Researcher: The target is ApaG, a Co2+/Mg2+ efflux protein from Gammaproteobacteria: MRTDYPIEIKVVVDYLLEESEPRDNYYVFDYHVFIYNNSDKDIKLLSRQWVITDGNGHKKEVKGSGVVGEQPCIKKEDMFKYTSTANFSTPVGSIYGQYTMQVMETGELFDAPILPFRLAVPGVLH

The starting design is an 87-residue minibinder: DESERELREFLERLQRRFDRIKRRARESGDVEAARRRFEDFQRSVAGEAEQNFSDPSQAGQVRQIRQKVKRLRDEFERLMREIAARQ

Co-folded model of the target and the binder:
């Protein structure tokens, strides 16, 4: 039984200066997620579970159906990109989690992990 | 209460961010760039609300945020028409 699929996930983070309000301890970031389906099966993204940790170590779990209001089907050998937003009360934070995916042909469910990635206001990278 | 203060602060920040979008649009006259900025703002607000008001008991607060964004979008479109008419 196959329990892992060659799903490659890359994340690019941008600090959103205009959406942030540092004097209110409110720091906003875009994260751009690139999901590469390197398998020979069509894969549907069903849901996500994130763990968000701020610079003080406070954790919050966020769960949801799909991403950006949809459950995309990512064709074999193809890519899906989306952008979403996170905010923190500190100038640095991190996110990790997973997607629940479904193999379209068989209905088999599997998790695709997102390894921890850092979000930081430029200039606070120590 | 704490939840109402949090919503008020959130909405005030939204208004300030939107005011900056309007100001830049008026100064530049670039409708296409302004639309991209508003779309980014709208997407950002949706993500922020999902993160900060995720409890089922906060559905009323999420509705208020959506109503605010709808009013801002209407105002934004009126501004875009005004700018386009000057060109």
């Amino acid at each position: 039984m196959r329990t892992d699929y060659p799903i490659e996930i890359k994340v690019v983070v941008d600090y959103l200066l205009e959406e942030s309000e540092p004097r209110d301890n409110y720091y906003v970031f875009d994260y751009h997620v690139f999901i590469y389906n390197n398998s020979d099966k069509d894969i549907k993204l069903l849901s996500r579970q994130w763990v968000i940790t701020d610079g003080n170590g406070h954790k919050k779990e966020v769960k949801g159906s799909g991403v950006v209001g949809e459950q995309p089907c990512i064709k074999k050998e193809d890519m899906f990109k989306y952008t979403s937003t996170a905010n923190f009360s500190t100038p640095v934070g991190s996110i990790y989690g997973q997607y629940t995916m479904q193999v379209m042909e068989t209905g088999e469910l599997f998790d695709a992990p997102i390894l921890p990635f850092r979000l930081a206001v430029p200039g606070v990278l120590h | 209460d704490e939840s109402e203060r949090e919503l008020r602060e959130f909405l005030e920040r939204l208004q300030r961010r939107f005011d900056r979008i309007k100001r830049r649009a008026r100064e530049s006259g670039d409708v296409e760039a302004a639309r991209r900025r508003f779309e980014d703002f709208q997407r950002s607000v949706a993500g922020e609300a999902e993160q900060n008001f995720s409890d089922p008991s906060q559905a009323g607060q999420v509705r208020q945020i959506r109503q605010k964004v709808k009013r801002l979008r209407d105002e934004f479109e009126r501004l875009m028409r005004e700018i386009a008419a000057r060109q």

Where do they meet?

Modeller: At a set of target strands and a neighbouring acidic stretch. On binder helix 1, Arg16, Arg17 and Arg24 form salt bridges with target Asp24, Glu19 and Glu18 respectively, while Arg13 rests against target Tyr26. Helix 2 reaches the strands, its Glu50 pairing with target Arg48 and its Gln51 and Asn52 hydrogen-bonding to target Asn87. All structures and outcomes here are computed predictions, untested by experiment.

Researcher: In the first round, how does S44H stack up against the starting design?

Modeller: Roughly level in predicted binding, so it is not kept. Ser44, on binder helix 2, only grazes the target. Histidine leans on target Leu16 and Glu19 and hydrogen-bonds to Glu19 and Asp30, but these added contacts bring no clear benefit.

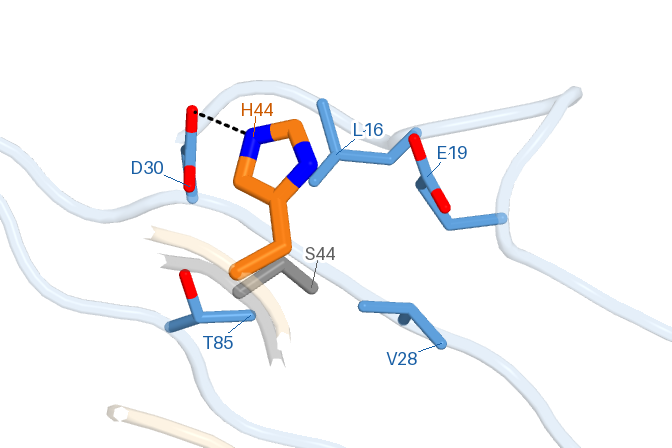
S44H is shown with the old side chain in gray, the new one in orange, and target Leu16, Glu19, Val28, Asp30 and Thr85 in blue. Each close-up shows one of several predicted models, with close polar atoms joined by dashes; some don't hold up in repeat predictions, and the text doesn't count them.

Researcher: Is the variant with R16L, R24M and R37Y worse at binding than the starting design?

Modeller: Yes, it is predicted to be far worse. The binder's arginines pair with target Asp24 and Glu18, and with neutral replacements no reliable binding arrangement emerges. Lost charge attraction is a plausible cause, though no single substitution can be blamed.

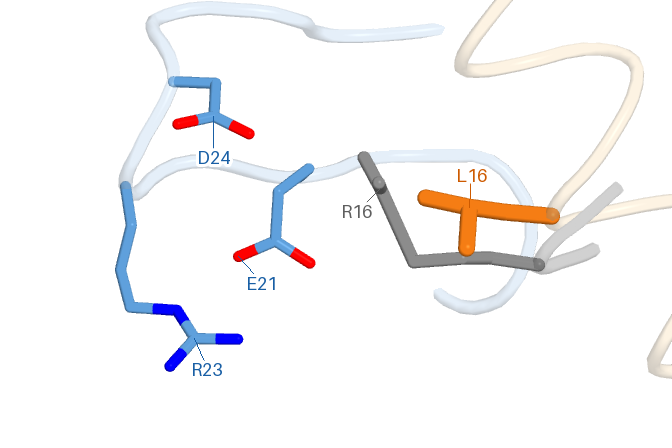
R16L is shown near target Glu21, Arg23 and Asp24.

Researcher: How does E50R change affinity for the target?

Modeller: It is predicted to lower it. Binder Glu50 forms a salt bridge with target Arg48, whereas arginine puts another positive charge beside it, probably turning attraction into repulsion.

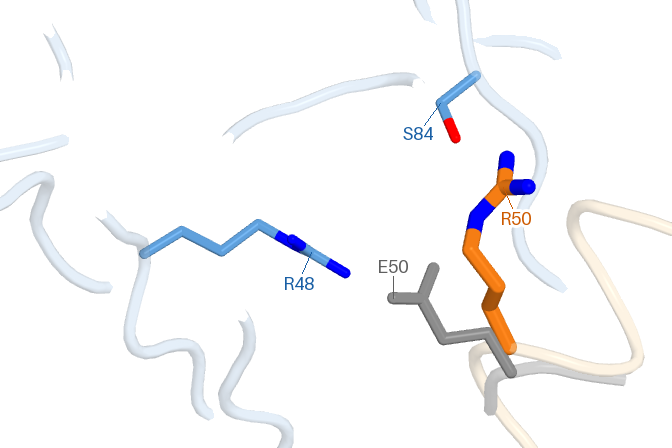
E50R is shown with target Arg48 and Ser84.

Researcher: Would the E48M variant outcompete the starting design?

Modeller: Yes, the prediction is that it would, and it becomes the best design so far. On binder helix 2, Glu48 hydrogen-bonds to target Tyr26 and touches Val28. Methionine instead lies against target Thr85, Ala86 and Asn87, where a flexible nonpolar chain may fit without the cost of burying a charge. Elsewhere, binder Arg13 and Arg20 gain salt bridges to target Glu21 and Glu19, while binder Arg16 loses its link to target Asp24.

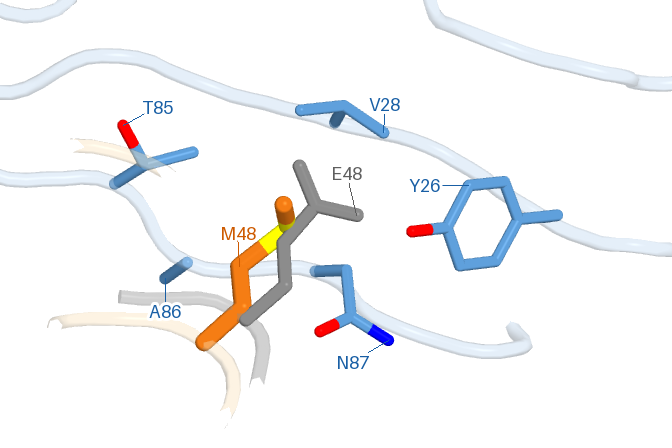
E48M is shown with target Tyr26, Val28, Thr85, Ala86 and Asn87.

Researcher: Would R24Q, M48D and Q51T together be a step backward for this binder?

Modeller: Yes, modelled binding worsens sharply, and the binder cannot be placed with confidence. The changes remove the charge facing target Glu18, put an acid where methionine meets the strand, and shorten a side chain touching target Ile52 and Ala86. Any of these could contribute.

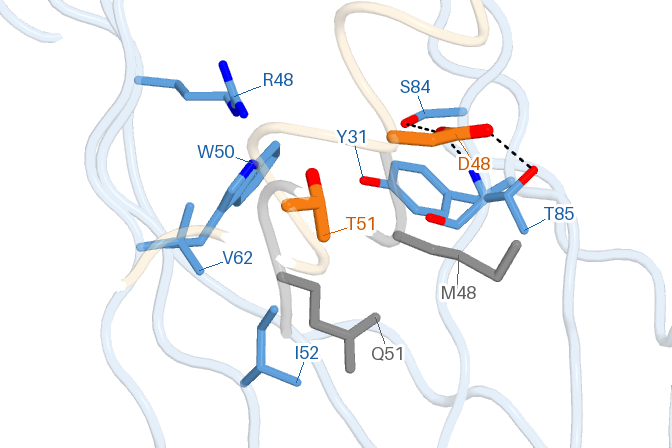
Q51T and M48D are shown with target residues including Tyr31, Arg48, Ile52 and Thr85.

Researcher: How does the combination of R24M, R43K and E50K stack up against the best design so far?

Modeller: Far behind in predicted binding, with no dependable pose to inspect. Before the changes, binder Arg24 pairs with target Glu18, binder Arg43 contacts target Thr83, and binder Glu50 pairs with target Arg48. Lysine at 50 may repel that arginine, but its effect is not isolated.

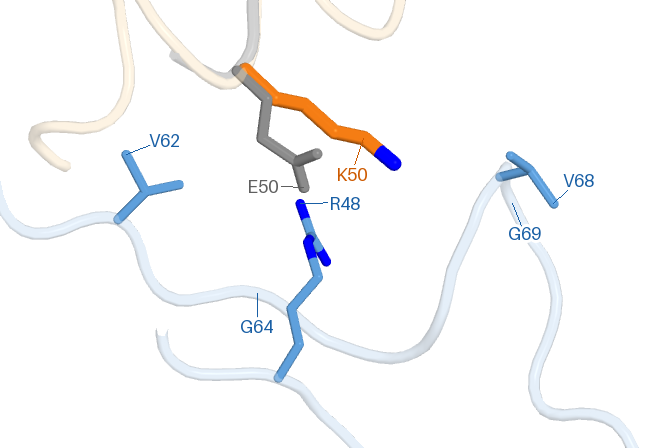
E50K is shown with target residues including Arg48, Val62 and Val68.

Researcher: With Met48 now in the binder, is the E50R variant worse at binding than the best design so far?

Modeller: Yes, it is expected to be much worse. It gives up the salt bridge to target Arg48, and this time no convincing complex results. Repulsion is again a reasonable inference, since the same reversal hurts in both backgrounds.

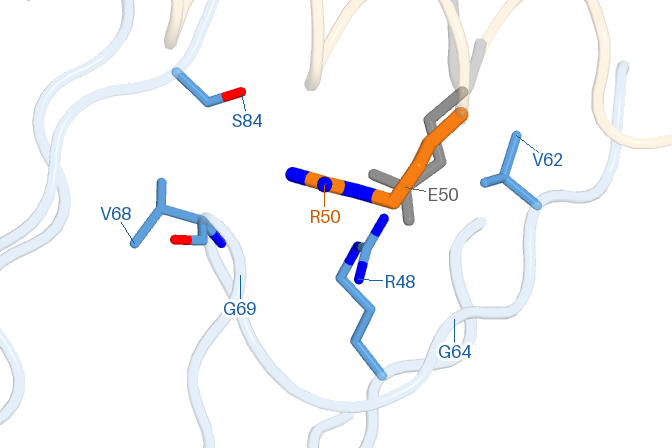
E50R, laid onto the earlier design's pose, is shown with target residues including Arg48, Val62 and Ser84.

Researcher: What does R43E do to affinity?

Modeller: It lowers the predicted affinity. Arg43, on binder helix 2, rests on target Thr83 and hydrogen-bonds to its backbone, while glutamate finds no lasting contact. A shorter side chain that cannot donate a hydrogen bond may explain the loss.

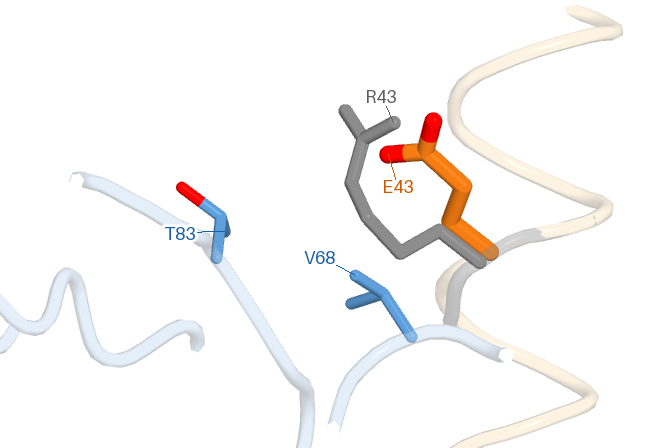
R43E is shown with target Val68 and Thr83.

Researcher: Would the R13F variant outcompete the best design so far?

Modeller: No, it is predicted to lose by a wide margin. Binder Arg13 lies against target Tyr26 and forms a salt bridge with Glu21. Phenylalanine touches target Glu19, Tyr26 and Val28 but has no charge, and binder Met48 loses contact with target Ala86. Aromatic packing seems a poor exchange for charge pairing at this acidic loop.

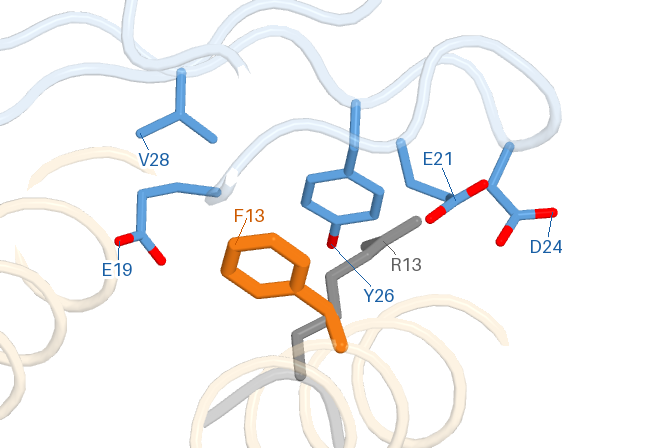
R13F is shown with target Glu19, Glu21, Asp24, Tyr26 and Val28.

Researcher: Would S44R be a step backward?

Modeller: No, it is a predicted step forward, and it joins E48M in the best design so far. Binder Ser44 hydrogen-bonds to target Thr85. Arginine stretches along target Leu16 and Thr85 and forms salt bridges with Glu19 and Asp30, while binder Met48 gains contact with target Val28. Histidine reaches the same acids without benefit in the first round, which suggests that a full positive charge matters.

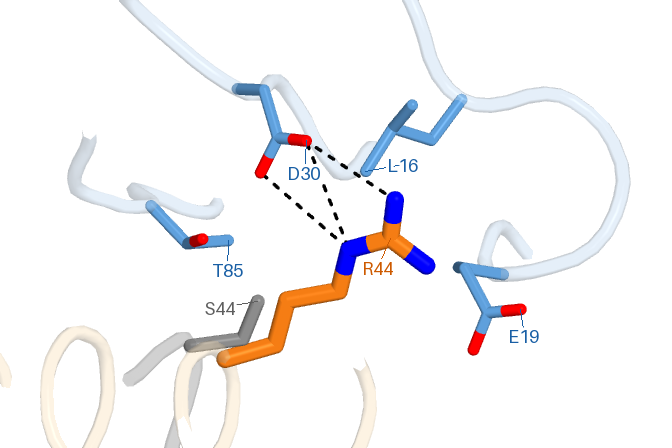
S44R is shown with target Leu16, Glu19, Asp30 and Thr85.

Researcher: How does R13I compare with the best design so far?

Modeller: Its computed binding falls far behind. Isoleucine keeps contact with target Tyr26 but loses arginine's salt bridge to Glu21, and binder Arg16 loses its bridge to that glutamate too. As with phenylalanine, nonpolar contact alone appears insufficient.

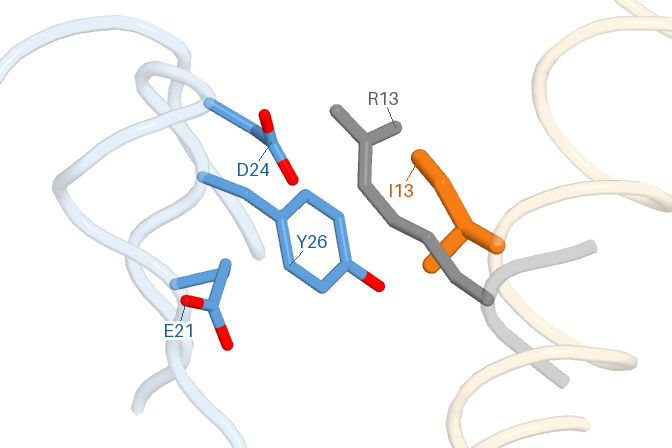
R13I is shown with target Glu21, Asp24 and Tyr26.

Researcher: Is the R20K variant any worse at binding?

Modeller: No, it is predicted to be about equivalent, and the binder keeps Arg20. That helix 1 arginine hydrogen-bonds to the backbone of target Glu18 and pairs with Glu19, whereas lysine merely brushes Glu18. Those contacts may add little, or the retained charge may suffice.

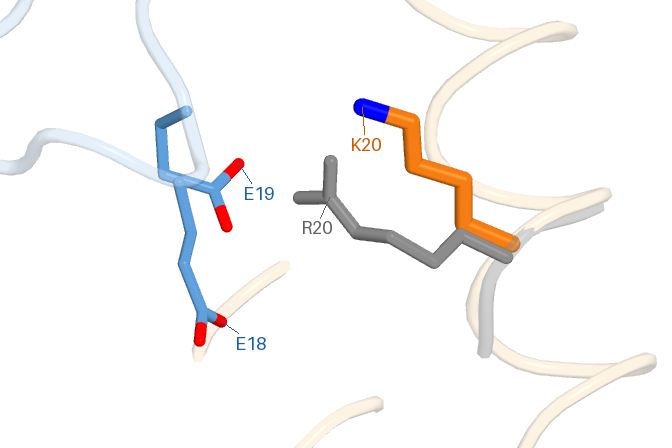
R20K is shown with target Glu18 and Glu19.

Researcher: How do R43E, E50D and Q51N together change affinity?

Modeller: They raise the predicted affinity, and all three are carried forward. Binder position 43 gives up its contacts with target Asp30 and Thr83. Binder Asp50 exchanges glutamate's salt bridge for a backbone hydrogen bond with target Arg48. Binder Asn51 stays against target Ile52, trading glutamine's hydrogen bonds with target Lys60 and Asn87 for ones to Tyr31, Arg48 and the Thr85 backbone. Helix 1 also gains contacts with target Glu21 and Asp24.

Shorter side chains may let helix 2 sit more comfortably, but no substitution can take sole credit. R43E is unfavorable alone in an earlier round, so it may only be tolerated here.

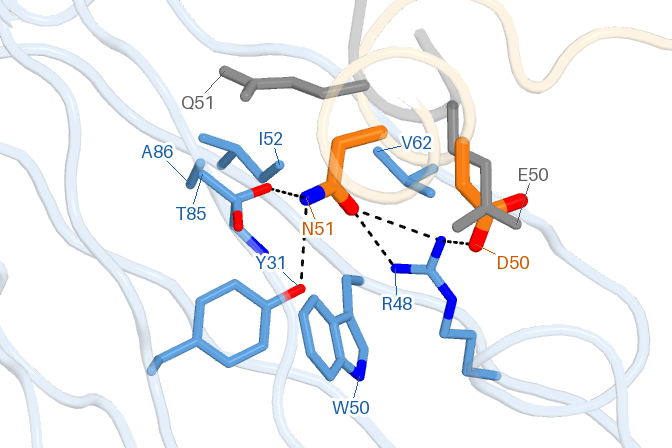
Q51N and E50D are shown with target residues including Tyr31, Arg48, Ile52 and Thr85.

Researcher: Would the R13N variant outcompete this design?

Modeller: No, it is expected to lose. Binder Arg13 now forms salt bridges with target Glu21 and Asp24, and asparagine preserves only the contact with Tyr26. Binder Arg16 also lets go of target Glu21, and new contacts from binder Arg17 and Ser54 do not make up the difference. Polarity apparently cannot replace arginine's charge and reach.

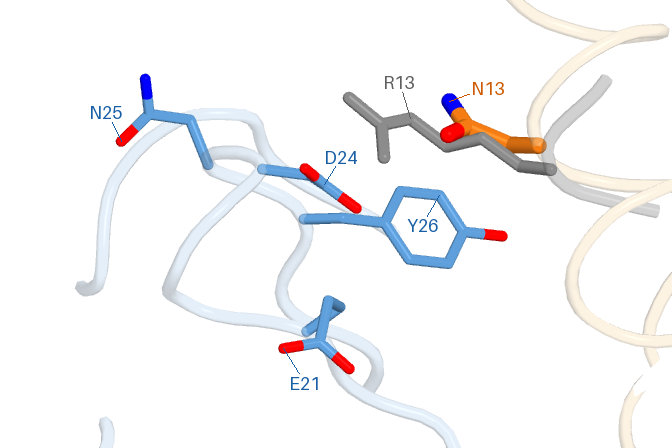
R13N is shown with target Glu21, Asp24, Asn25 and Tyr26.

Researcher: Would R17G set the binder back?

Modeller: No, predicted binding more or less stands still, and the substitution is not adopted. Binder Arg17 forms a salt bridge with target Glu19, while glycine makes no persistent contact. Binder Met48 gains a backbone hydrogen bond with target Thr85, but the contacts do not clearly explain the tolerance.

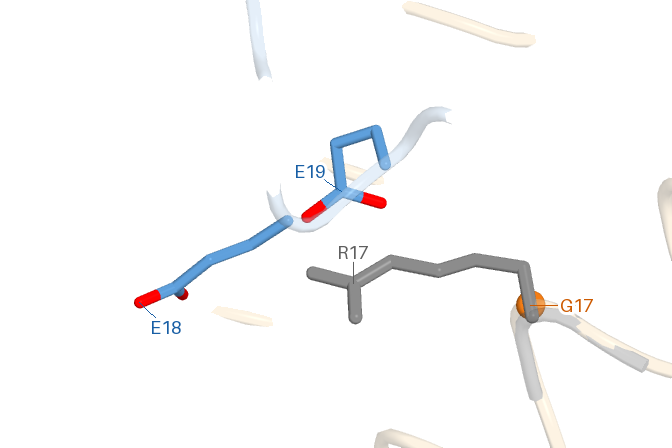
R17G is shown with target Glu18 and Glu19.

Researcher: How does R44S stack up against the best design so far?

Modeller: Far behind it in modelled binding. Serine touches target Thr85 and hydrogen-bonds to Glu19, but loses arginine's contact with Leu16 and its salt bridges to Glu19 and Asp30. Binder Asn51 also loses its hydrogen bond to target Arg48. This reversal supports the case for a long, positive side chain at 44.

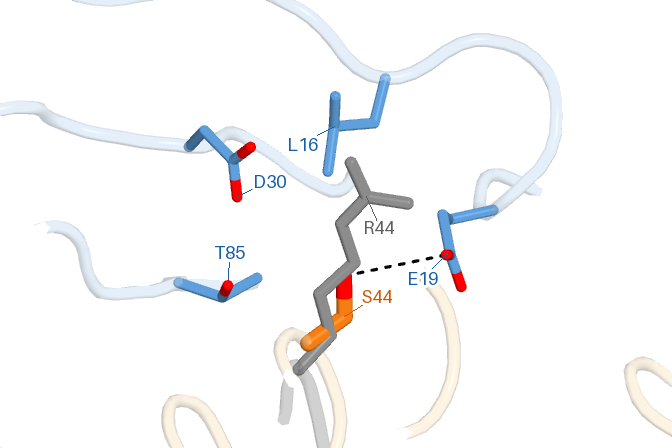
R44S is shown with target Leu16, Glu19, Asp30 and Thr85.

Researcher: Which design is best overall?

Modeller: The one carrying R43E, S44R, E48M, E50D and Q51N. It is predicted to bind far better than the starting design, with a confidently modelled interface. Its sequence is: DESERELREFLERLQRRFDRIKRRARESGDVEAARRRFEDFQERVAGMADNNFSDPSQAGQVRQIRQKVKRLRDEFERLMREIAARQ

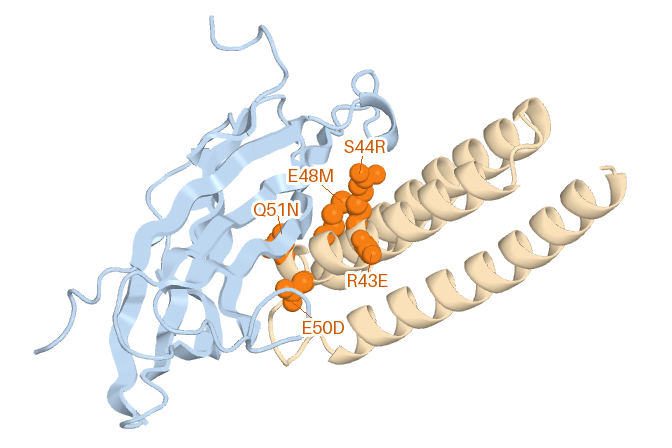
The whole final complex is shown with the target in pale blue, the binder in pale orange, and side chains that differ from the start as orange spheres.

Researcher: What does this target want from a binder?

Modeller: The predictions favor arginine at binder positions 13 and 44, where it combines packing with charge pairing. The first lies on target Tyr26 and reaches Glu21 and Asp24, and the second lies on target Leu16 and Thr85 and reaches Glu19 and Asp30. Binder arginines 16 and 24 also face the acidic stretch, though their individual worth is unresolved, while position 17 tolerates glycine and 20 tolerates lysine.

Along the strands, the predictions favor methionine at binder position 48, against target Thr85 to Asn87. They also favor an acid at binder position 50 and a small hydrogen-bonding amide at 51, near target Arg48 and Tyr31, although aspartate and asparagine are supported only as a set with R43E. They argue against neutral replacements at 13, serine at 44, a positive charge at 50, and removing several acid-facing arginines at once.